# Reviewing a helical minibinder against MtrA

A lone tyrosine, the only aromatic residue of the site, sits in a loop beside a helical surface of aliphatic and acidic side chains. The site belongs to the DNA-binding response regulator MtrA from Pseudomonadota, and the sequence used may cover just one domain.

Target sequence: MREPPAMPRSHRQRVKTILVVDDELASAEVLSLILEEEGYRTFCAANGQQGLARVRDVRPHLVVLDYMMPVMNGAEMGAALRASADTRDIRILMNSSLPEDAVRTHFSKYDAFLRKPYNVDVALTLIAKLLNGDQQLR

The starting design was a 92-residue minibinder that presented two helices to this surface.

Starting sequence: QQDEEEEEEEEEEEEDEELKRDLKIAETLMEFLIEAMEQFDEKAKDGGDGEEDEEELEKLLRGMIRLFIIFLRVAPRVIEYMYERFEEEDEQ

The two are predicted to dock like this:
């Protein structure tokens, strides 16, 4: 018995890479552990400056970006990502304890918003949608 | 000799920092789990009867299960450390 044909012969089923930028290291590591269990490759950074350096090194498909961080906050990092042609297409999920309207006052060019504290299954569903589910909407 | 003492001190500091990280991760996981349980309890008490309410309760439950599984990966190291510390205190 034959299974239905797989999607177009994908010789490149690549693992998606996610950068978690959050100065609360335990929160970043918890999310990283959850994402790795789902099959993603993850990296962490503690502020926007470290985040930008890590983007250059690993070229993530998605940045999960906290807003309130020292040195360089999430609005500043998000703006930097959008300003460069090399990085402006990277998906950005803002993950903040502030209400979305407060964050939008300073930076609005993100692809999705997730308020802290968040439901883990909701976060995973949203992340999958950003990375894989809505490609026909590009 | 001094190099051996410095290496031993560095190993102890690395073990302490790893344990502090594991403890903080465990605490953070428990916070996520408690919040999810509270949301589940509040949703269940409202007596929702739509498919949306049942789907939301299912998502909360799946999230709690994921958190619990990850907690089980971290907790043994924390428990082992505390047990060793209690044995040291008893031997004094």
């Amino acid at each position: 018995m034959r299974e239905p044909p797989a999607m177009p012969r994908s010789h490149r089923q690549r693992v998606k890479t996610i950068l978690v930028v959050d100065d609360e290291l335990a929160s970043a590591e918890v999310l990283s552990l959850i994402l790795e269990e789902e099959g993603y490759r993850t990296f962490c950074a503690a502020n926007g400056q470290q985040g930008l350096a890590r983007v250059r090194d690993v070229r993530p498909h998605l940045v999960v970006l906290d807003y309130m961080m020292p040195v360089m906050n999430g609005a500043e990092m998000g703006a930097a990502l959008r300003a460069s042609a090399d990085t402006r297409d990277i998906r950005i999920l803002m993950n903040s304890s502030l209400p979305e309207d407060a964050v939008r006052t300073h930076f609005s060019k993100y692809d999705a918003f997730l308020r802290k504290p968040y439901n883990v299954d909701v976060a995973l569903t949203l992340i999958a949608k950003l990375l894989n589910g809505d490609q026909q909407l590009r | 000799q001094q190099d051996e003492e410095e290496e031993e001190e560095e190993e102890e500091e690395e073990e302490d920092e790893e344990l502090k990280r594991d403890l903080k991760i465990a605490e953070t996981l428990m916070e996520f789990l408690i919040e999810a349980m509270e949301q589940f309890d509040e949703k269940a008490k409202d007596g929702g009867d739509g498919e949306e309410d049942e789907e939301e309760l299912e998502k909360l439950l799946r999230g709690m299960i994921r958190l619990f599984i990850i907690f089980l990966r971290v907790a043994p190291r924390v428990i082992e450390y505390m047990y060793e510390r209690f044995e040291e205190e008893d031997e004094q």

All structures, and all judgments of whether a mutation helped, hurt or preserved binding, were computed rather than measured.

In the starting model, binder helix 1 lay across target A26, E29 and V30 and reached the tyrosine, Y118. Helix 2 covered target L33, I34 and V120 and paired arginines with target E38 and D121. Each design was made by mutating the current lead, initially the starting binder.

## K59Y/I70W

Predicted affinity following K59Y/I70W turned out lower. On helix 2, binder K59 had only grazed the target, whereas Y59 made a backbone hydrogen bond to target N119 and rested against D121 and V122. Binder W70 kept the isoleucine's contacts with target L33 and I34 and added a hydrogen bond to E37. Binder R62 lost its packing against target D121, but the contacts, mostly gains, did not readily explain the decline. Neither mutation was kept.

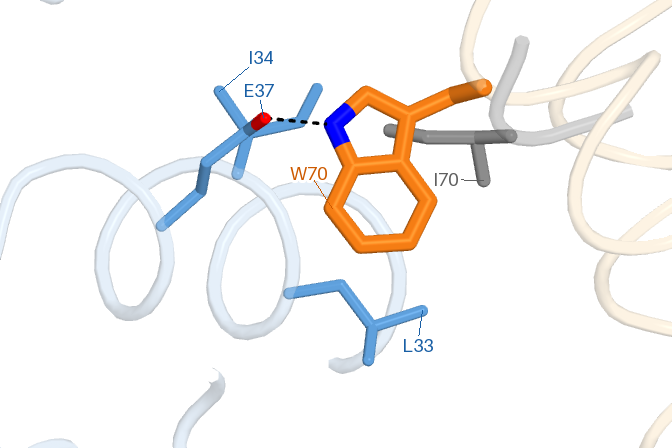
I70W beside target L33, I34 and E37, with the old side chain gray, the new one orange and target residues blue. The close-ups each come from a single predicted structure, whose polar contacts are dashed; the text follows the consensus of the predictions, so the two can differ.

## K59D/R66W

Incorporating K59D/R66W was predicted to reduce affinity sharply, and the binder could no longer be placed reliably. Binder R66 had formed salt bridges with target E38 and D121, which tryptophan cannot make, and D59 put a negative charge at a position near target D121. Bulk, repulsion or both may have been responsible.

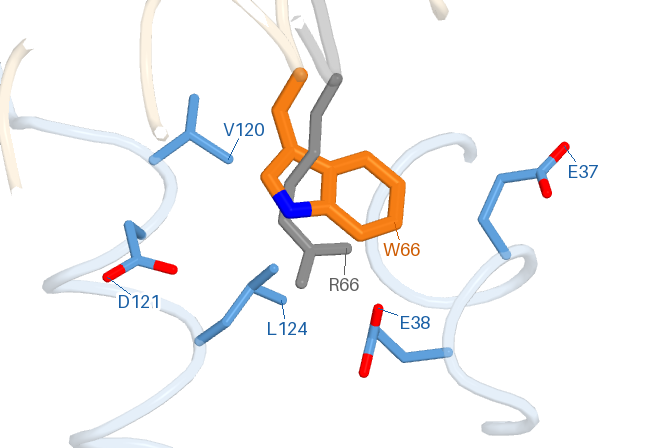
R66W with target E37, E38, V120, D121 and L124.

## R73Y

Variant R73Y, modelled against the target, showed a loss in affinity. Binder R73, on helix 2, had lain at the edge of contact with target L33 and E37, and tyrosine only brushed E37. With so little packing at stake, the likely cost was the removal of a positive charge near the target's glutamates.

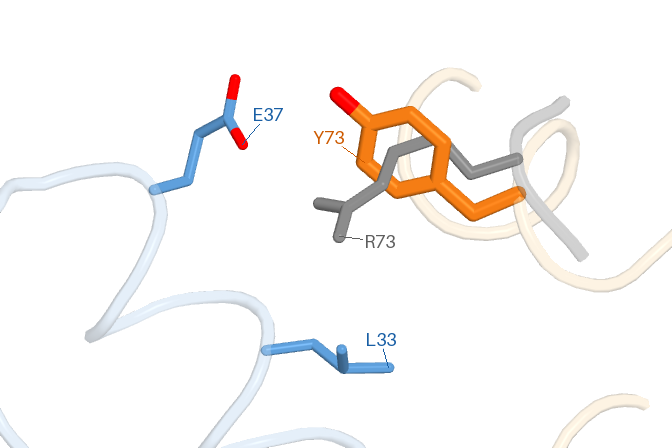
R73Y with target L33 and E37.

## F32M

With F32M present, the binder's hold on the target was predicted to tighten, and this design became the current lead. Methionine, on helix 1, met target V30 and Y118 just as phenylalanine had, while binder T28 lost contact with target A26. A flexible hydrophobic chain may have fitted here more comfortably than a rigid ring, although the contacts alone did not show why.

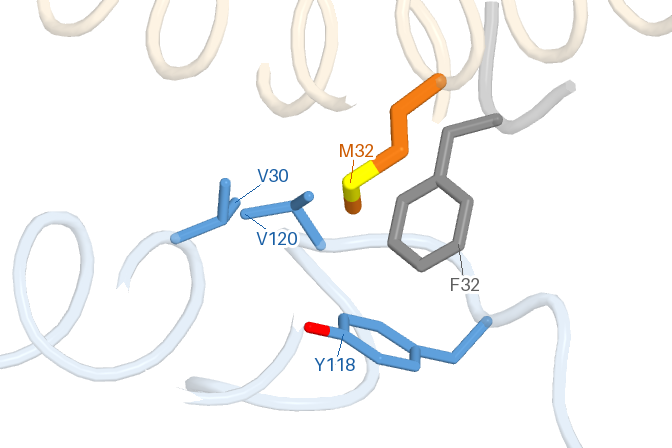
F32M with target V30, Y118 and V120.

## L29V/R73V

L29V/R73V was evaluated for its effect on binding, and the computed call was unfavorable. On helix 1, binder V29 preserved the leucine's contact with target V30. In the current lead, binder R73 formed a salt bridge with target E37, which valine scarcely reached, and binder K59 also came away from target D121. Losing the charge pair was a plausible cause, consistent with R73Y.

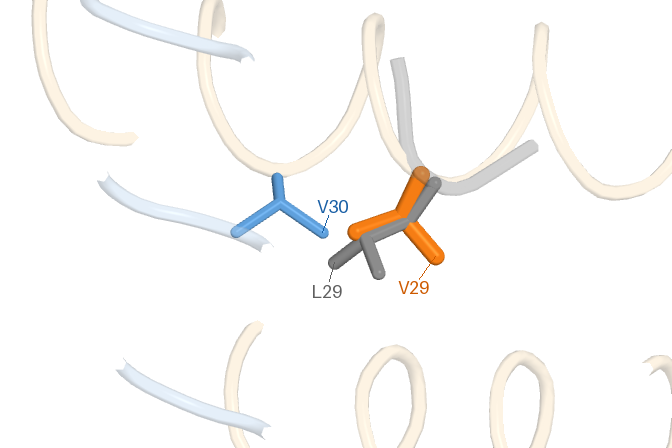
L29V with target V30.

## E18Q/L29F/R73H

Modelled affinity after E18Q/L29F/R73H came out far lower. Binder position 18 made no lasting contact in either form. Binder F29 reached target I34 as well as V30, and binder V74 gained target L33, but the shorter, mostly neutral histidine lost the salt bridge to target E37. The extra hydrophobic contact did not rescue the design, and the ring may itself have crowded the interface.

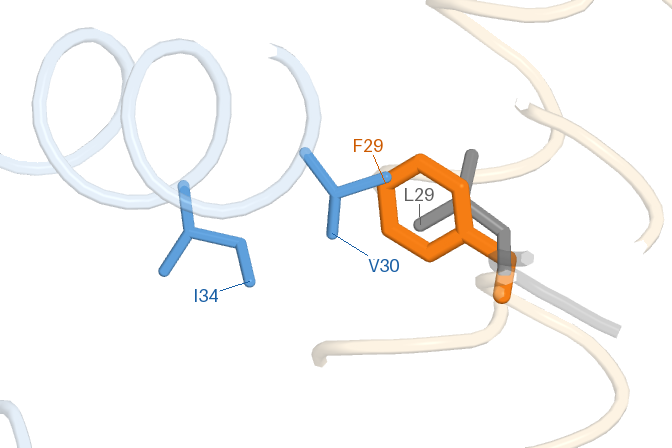
L29F with target V30 and I34.

## T28W/R77E

Introducing T28W/R77E greatly reduced predicted affinity and left no trustworthy model of the complex. Binder T28 had sat against target V30, while binder R77 had no stable partner. Tryptophan may have been awkward to accommodate, and glutamate made the binder more negative toward an acidic site, but the two effects could not be separated.

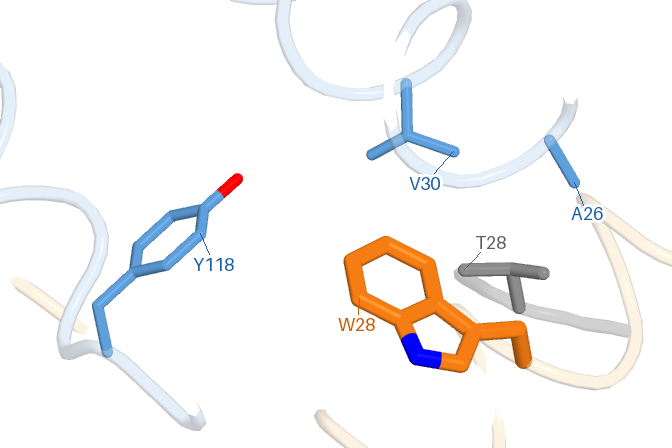
T28W, laid onto the earlier design's pose, with target A26, V30 and Y118.

## R66N/I70L

Variant R66N/I70L showed a large computed loss in affinity, again without a dependable binding pose. Binder R66 had bridged to target E38 and D121 and lain against V120 and L124, while binder I70 had covered target L33, I34 and E37. Short, polar asparagine offered neither arginine's charge nor its aliphatic length, a possible explanation, though leucine's different shape could also have mattered.

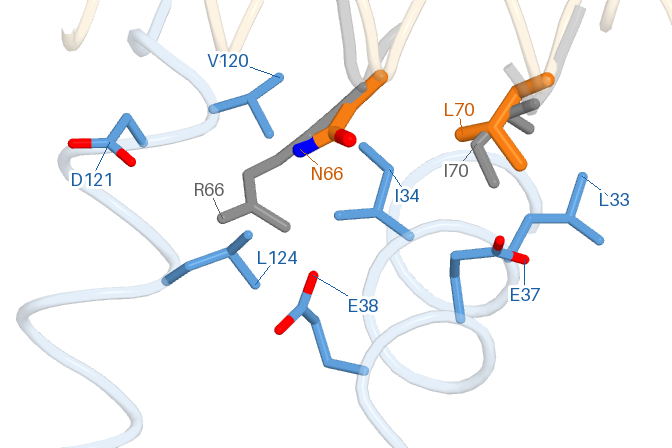
R66N/I70L with target L33, I34, E37, E38, V120, D121 and L124.

## E6A

With E6A in place, the predicted hold on the target stayed about the same. Neither side chain at this early position of helix 1 engaged the target steadily. Elsewhere, binder T28 regained target A26 and binder K59 lost target D121, showing that such contacts could shift with little net effect. The mutation was not carried forward.

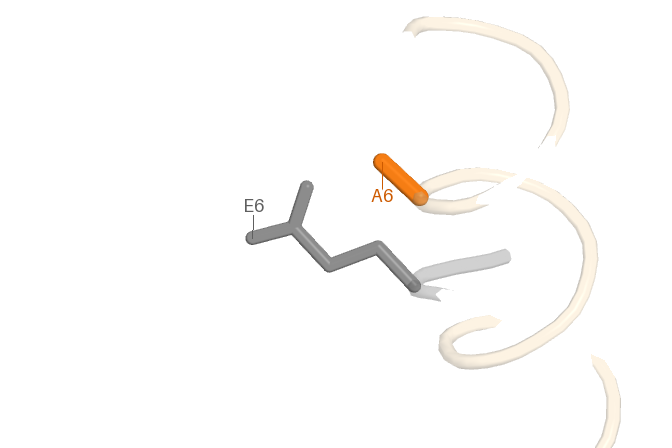
E6A, with no target residue close enough to be drawn.

## T28W/L29V/V74I

The computed verdict on binding for T28W/L29V/V74I was unfavorable. Binder W28 spread beyond target V30 to A26, S27 and K116, binder V29 stayed on target V30, and binder I74 lost the valine's faint contact with target L33. Meanwhile, binder K24, M32 and I70 lost target A26, V30 and E37, respectively. The tryptophan may have won its surface at its neighbors' expense.

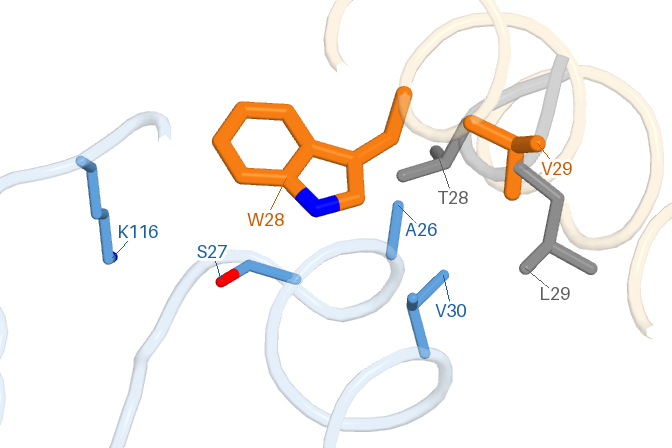
T28W/L29V with target A26, S27, V30 and K116.

## I25T/L29A/A36E

Predicted affinity following I25T/L29A/A36E turned out higher, and these helix 1 mutations joined F32M in the current lead. Binder T25 stayed against target E29, a more polar neighbor for that carboxylate than isoleucine. Binder A29 largely withdrew from target V30, binder T28 regained target A26, and binder I70 lost target E37.

Where alanine had made no steady contact, binder E36 lay against target N119 and hydrogen-bonded both to it and to the backbone of target V120. A carboxylate is well suited to accepting bonds from amide groups where a loop enters a helix. This new anchor was an attractive explanation, but no design isolated it.

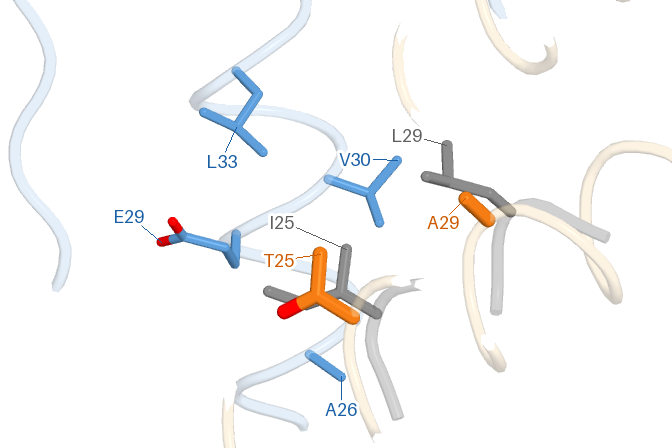
I25T/L29A with target A26, E29, V30 and L33.

## R73K

Incorporating R73K was predicted to leave affinity essentially unaltered. Binder R73 had by now formed salt bridges with target E36 and E37, and lysine kept the E37 bridge while lying against that residue. Set beside R73Y, this suggested that positive charge mattered more than the particular side chain. The current lead retained arginine.

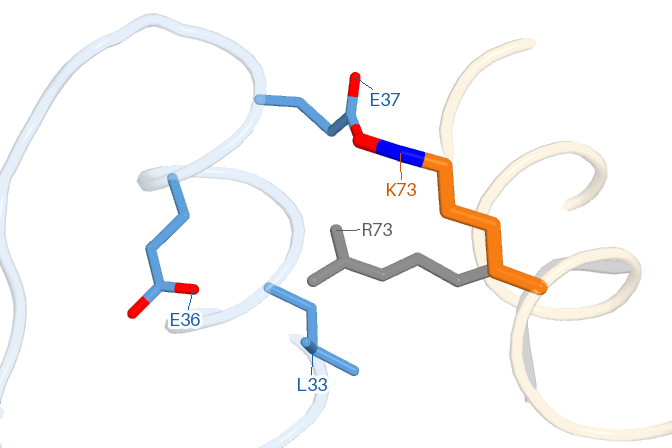
R73K with target L33, E36 and E37.

## M32V/E36W

Variant M32V/E36W, modelled against the target, suffered a large loss in affinity and adopted a different pose. Binder position 32 moved from target V30 to I34. Binder W36 lay on target I34 and E37, and the glutamate's hydrogen bonds to target N119 and V120 were gone. One or both of the replaced residues had probably helped to hold helix 1 in register.

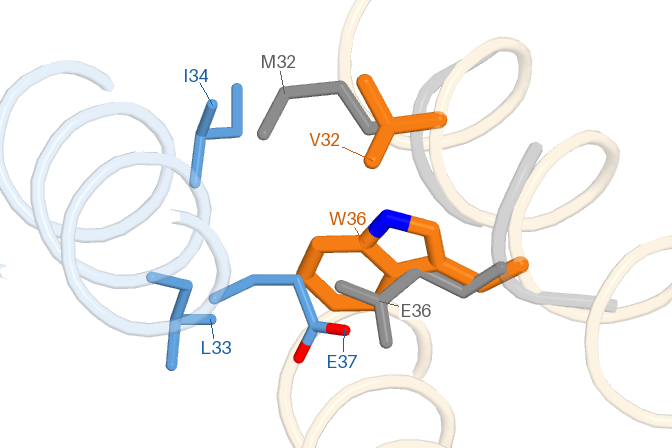
M32V/E36W, with the old binder laid onto the new pose, beside target L33, I34 and E37.

## T28W/K59Y/R73M

With T28W/K59Y/R73M present, the binder's grip was expected to loosen greatly. Binder W28 added target E24 and S27 to A26 and V30, while binder K24 again lost target A26. Binder Y59 remained on target D121, and binder E35 gained target P117. Methionine at binder position 73 only skimmed target L33 and E37, giving up the arginine's salt bridges. Lost charge and crowding on helix 1 were both plausible causes.

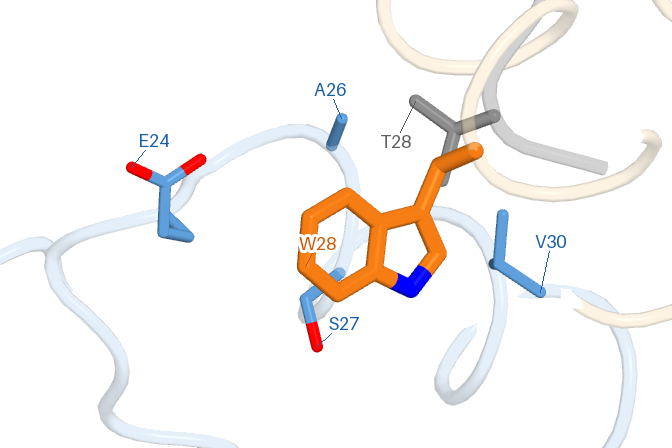
T28W with target E24, A26, S27 and V30.

## T25L/M32Y/E36L

For T25L/M32Y/E36L, the predicted effect on binding was strongly unfavorable, and no convincing pose emerged. Leucine could not reproduce the side-chain hydrogen bonds from binder E36 to target N119 and V120. The design also returned a hydrophobic residue to the position facing target E29 and a ring to the one facing target V30. Any of these could have contributed.

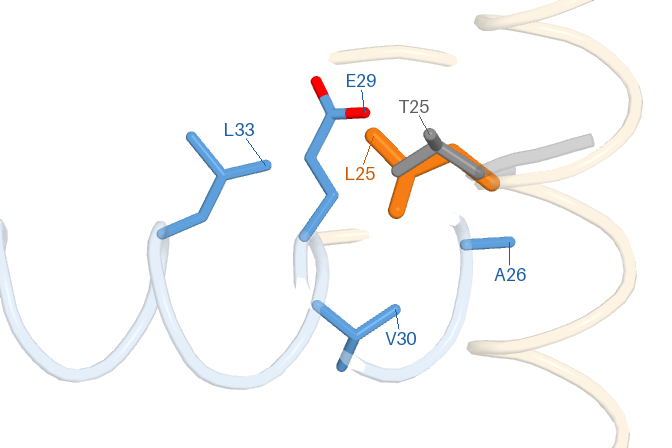
T25L with target A26, E29, V30 and L33.

## T28I/R62K/R73Y

Computed affinity after T28I/R62K/R73Y proved far lower. Binder I28 added target S27 and binder Q39 gained a hydrogen bond to target N119, but binder M32 left target V30. On helix 2, binder K62 failed to keep the arginine's salt bridge to target D121, and binder R66 lost its own bridge to that residue. Binder Y73 traded the bridges to target E36 and E37 for contact with L33. This broad loss of charge pairing probably outweighed the gains.

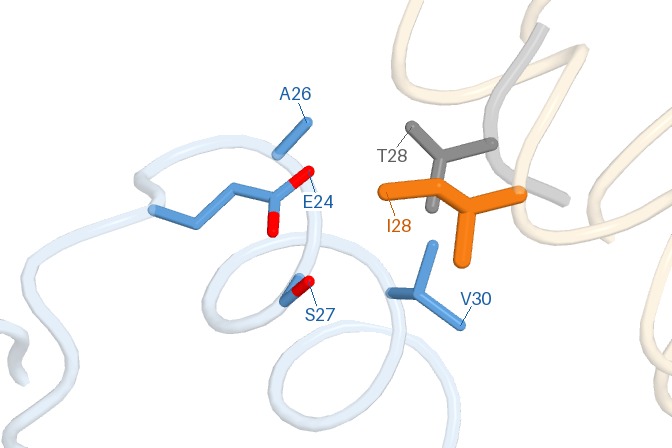
T28I with target E24, A26, S27 and V30.

## R66I/I70V

Incorporating R66I/I70V was predicted to boost affinity, and the pair entered the current lead. Binder I66 gave up the arginine's salt bridges and its contact with target L124, settling against target I34, E37 and V120. The smaller binder V70 still covered target L33 and I34. Binder R62 packed less against target D121 but now bridged to both E38 and D121, so it may have taken over the charge pairing while isoleucine filled a largely hydrophobic space.

On helix 1, binder Q39 gained a hydrogen bond to target N119, binder T28 lost target A26, and binder D22 approached the like-charged target E29. Neither mutation was tested alone.

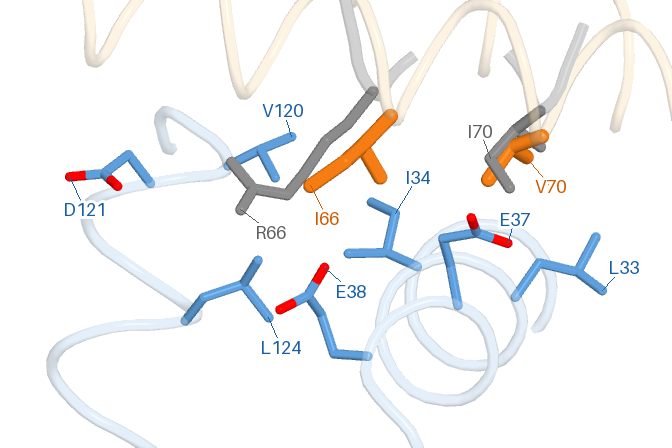
R66I/I70V with target L33, I34, E37, E38, V120, D121 and L124.

## K24A/E35Q/R77W

Variant K24A/E35Q/R77W showed a large predicted loss in affinity, and its placement on the target was uncertain. Of the replaced binder residues, only K24 had made steady contact, with target A26. Losing that contact, or removing two positive charges opposite an acidic site, may have been the cause.

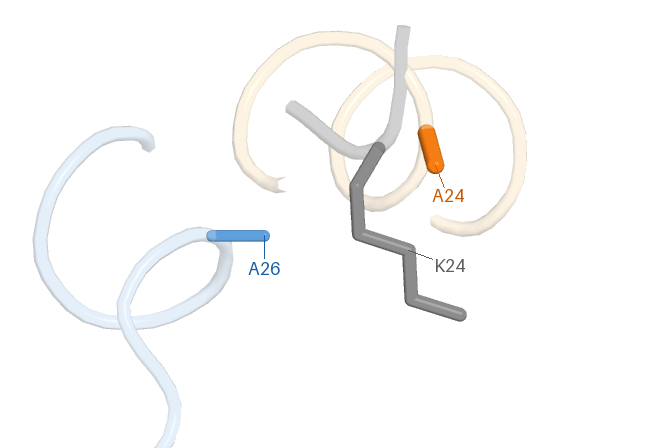
K24A, laid onto the earlier design's pose, with target A26.

## I25T/L29A/F32M/A36E/R66I/I70V

The best design overall carried these six mutations. It was predicted to bind far better than the starting design, and its interface was modelled with confidence.

Final sequence: QQDEEEEEEEEEEEEDEELKRDLKTAETAMEMLIEEMEQFDEKAKDGGDGEEDEEELEKLLRGMIILFIVFLRVAPRVIEYMYERFEEEDEQ

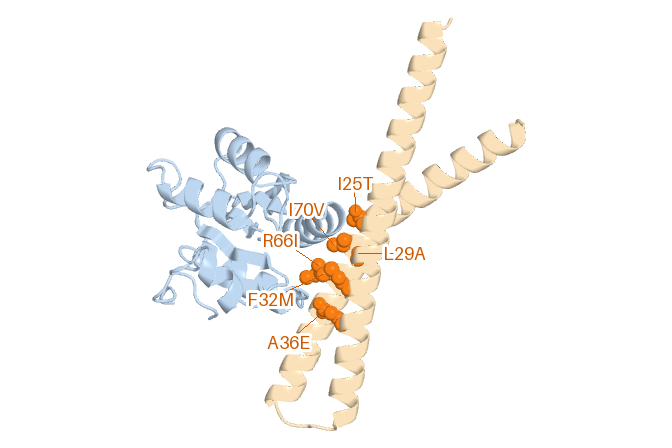
The whole final complex, with the target pale blue, the binder pale orange and side chains that differ from the start as orange spheres.

## What the predictions favored on MtrA

The predictions favored modestly sized hydrophobic side chains at the center of the interface. On helix 1, that meant methionine at binder position 32 against target V30 and Y118, the only improvement traced to a single mutation, with small residues at binder positions 28 and 29. On helix 2, binder I66, L67 and V70 together covered target L33, I34 and V120.

Around this core, the favored design supplied polar partners. Binder T25 hydrogen-bonded to target E29, binder E36 to the backbone of target V120, and binder Q39 to target N119. Binder R62 paired with target E38 and D121, and either arginine or lysine at binder position 73 suited the patch formed by target E36 and E37.

The predictions argued against removing the positive charge at binder position 73. They also disfavored designs with aromatic residues at binder positions 28, 29, 66 or 70, hydrophobic replacements for binder E36, or substitutions of binder K24, K59 or R62, although all of that evidence came from combined mutations. Larger side chains repeatedly touched more of the target in designs predicted to bind less well, so fit and charge pairing appeared to be better guides than added contact.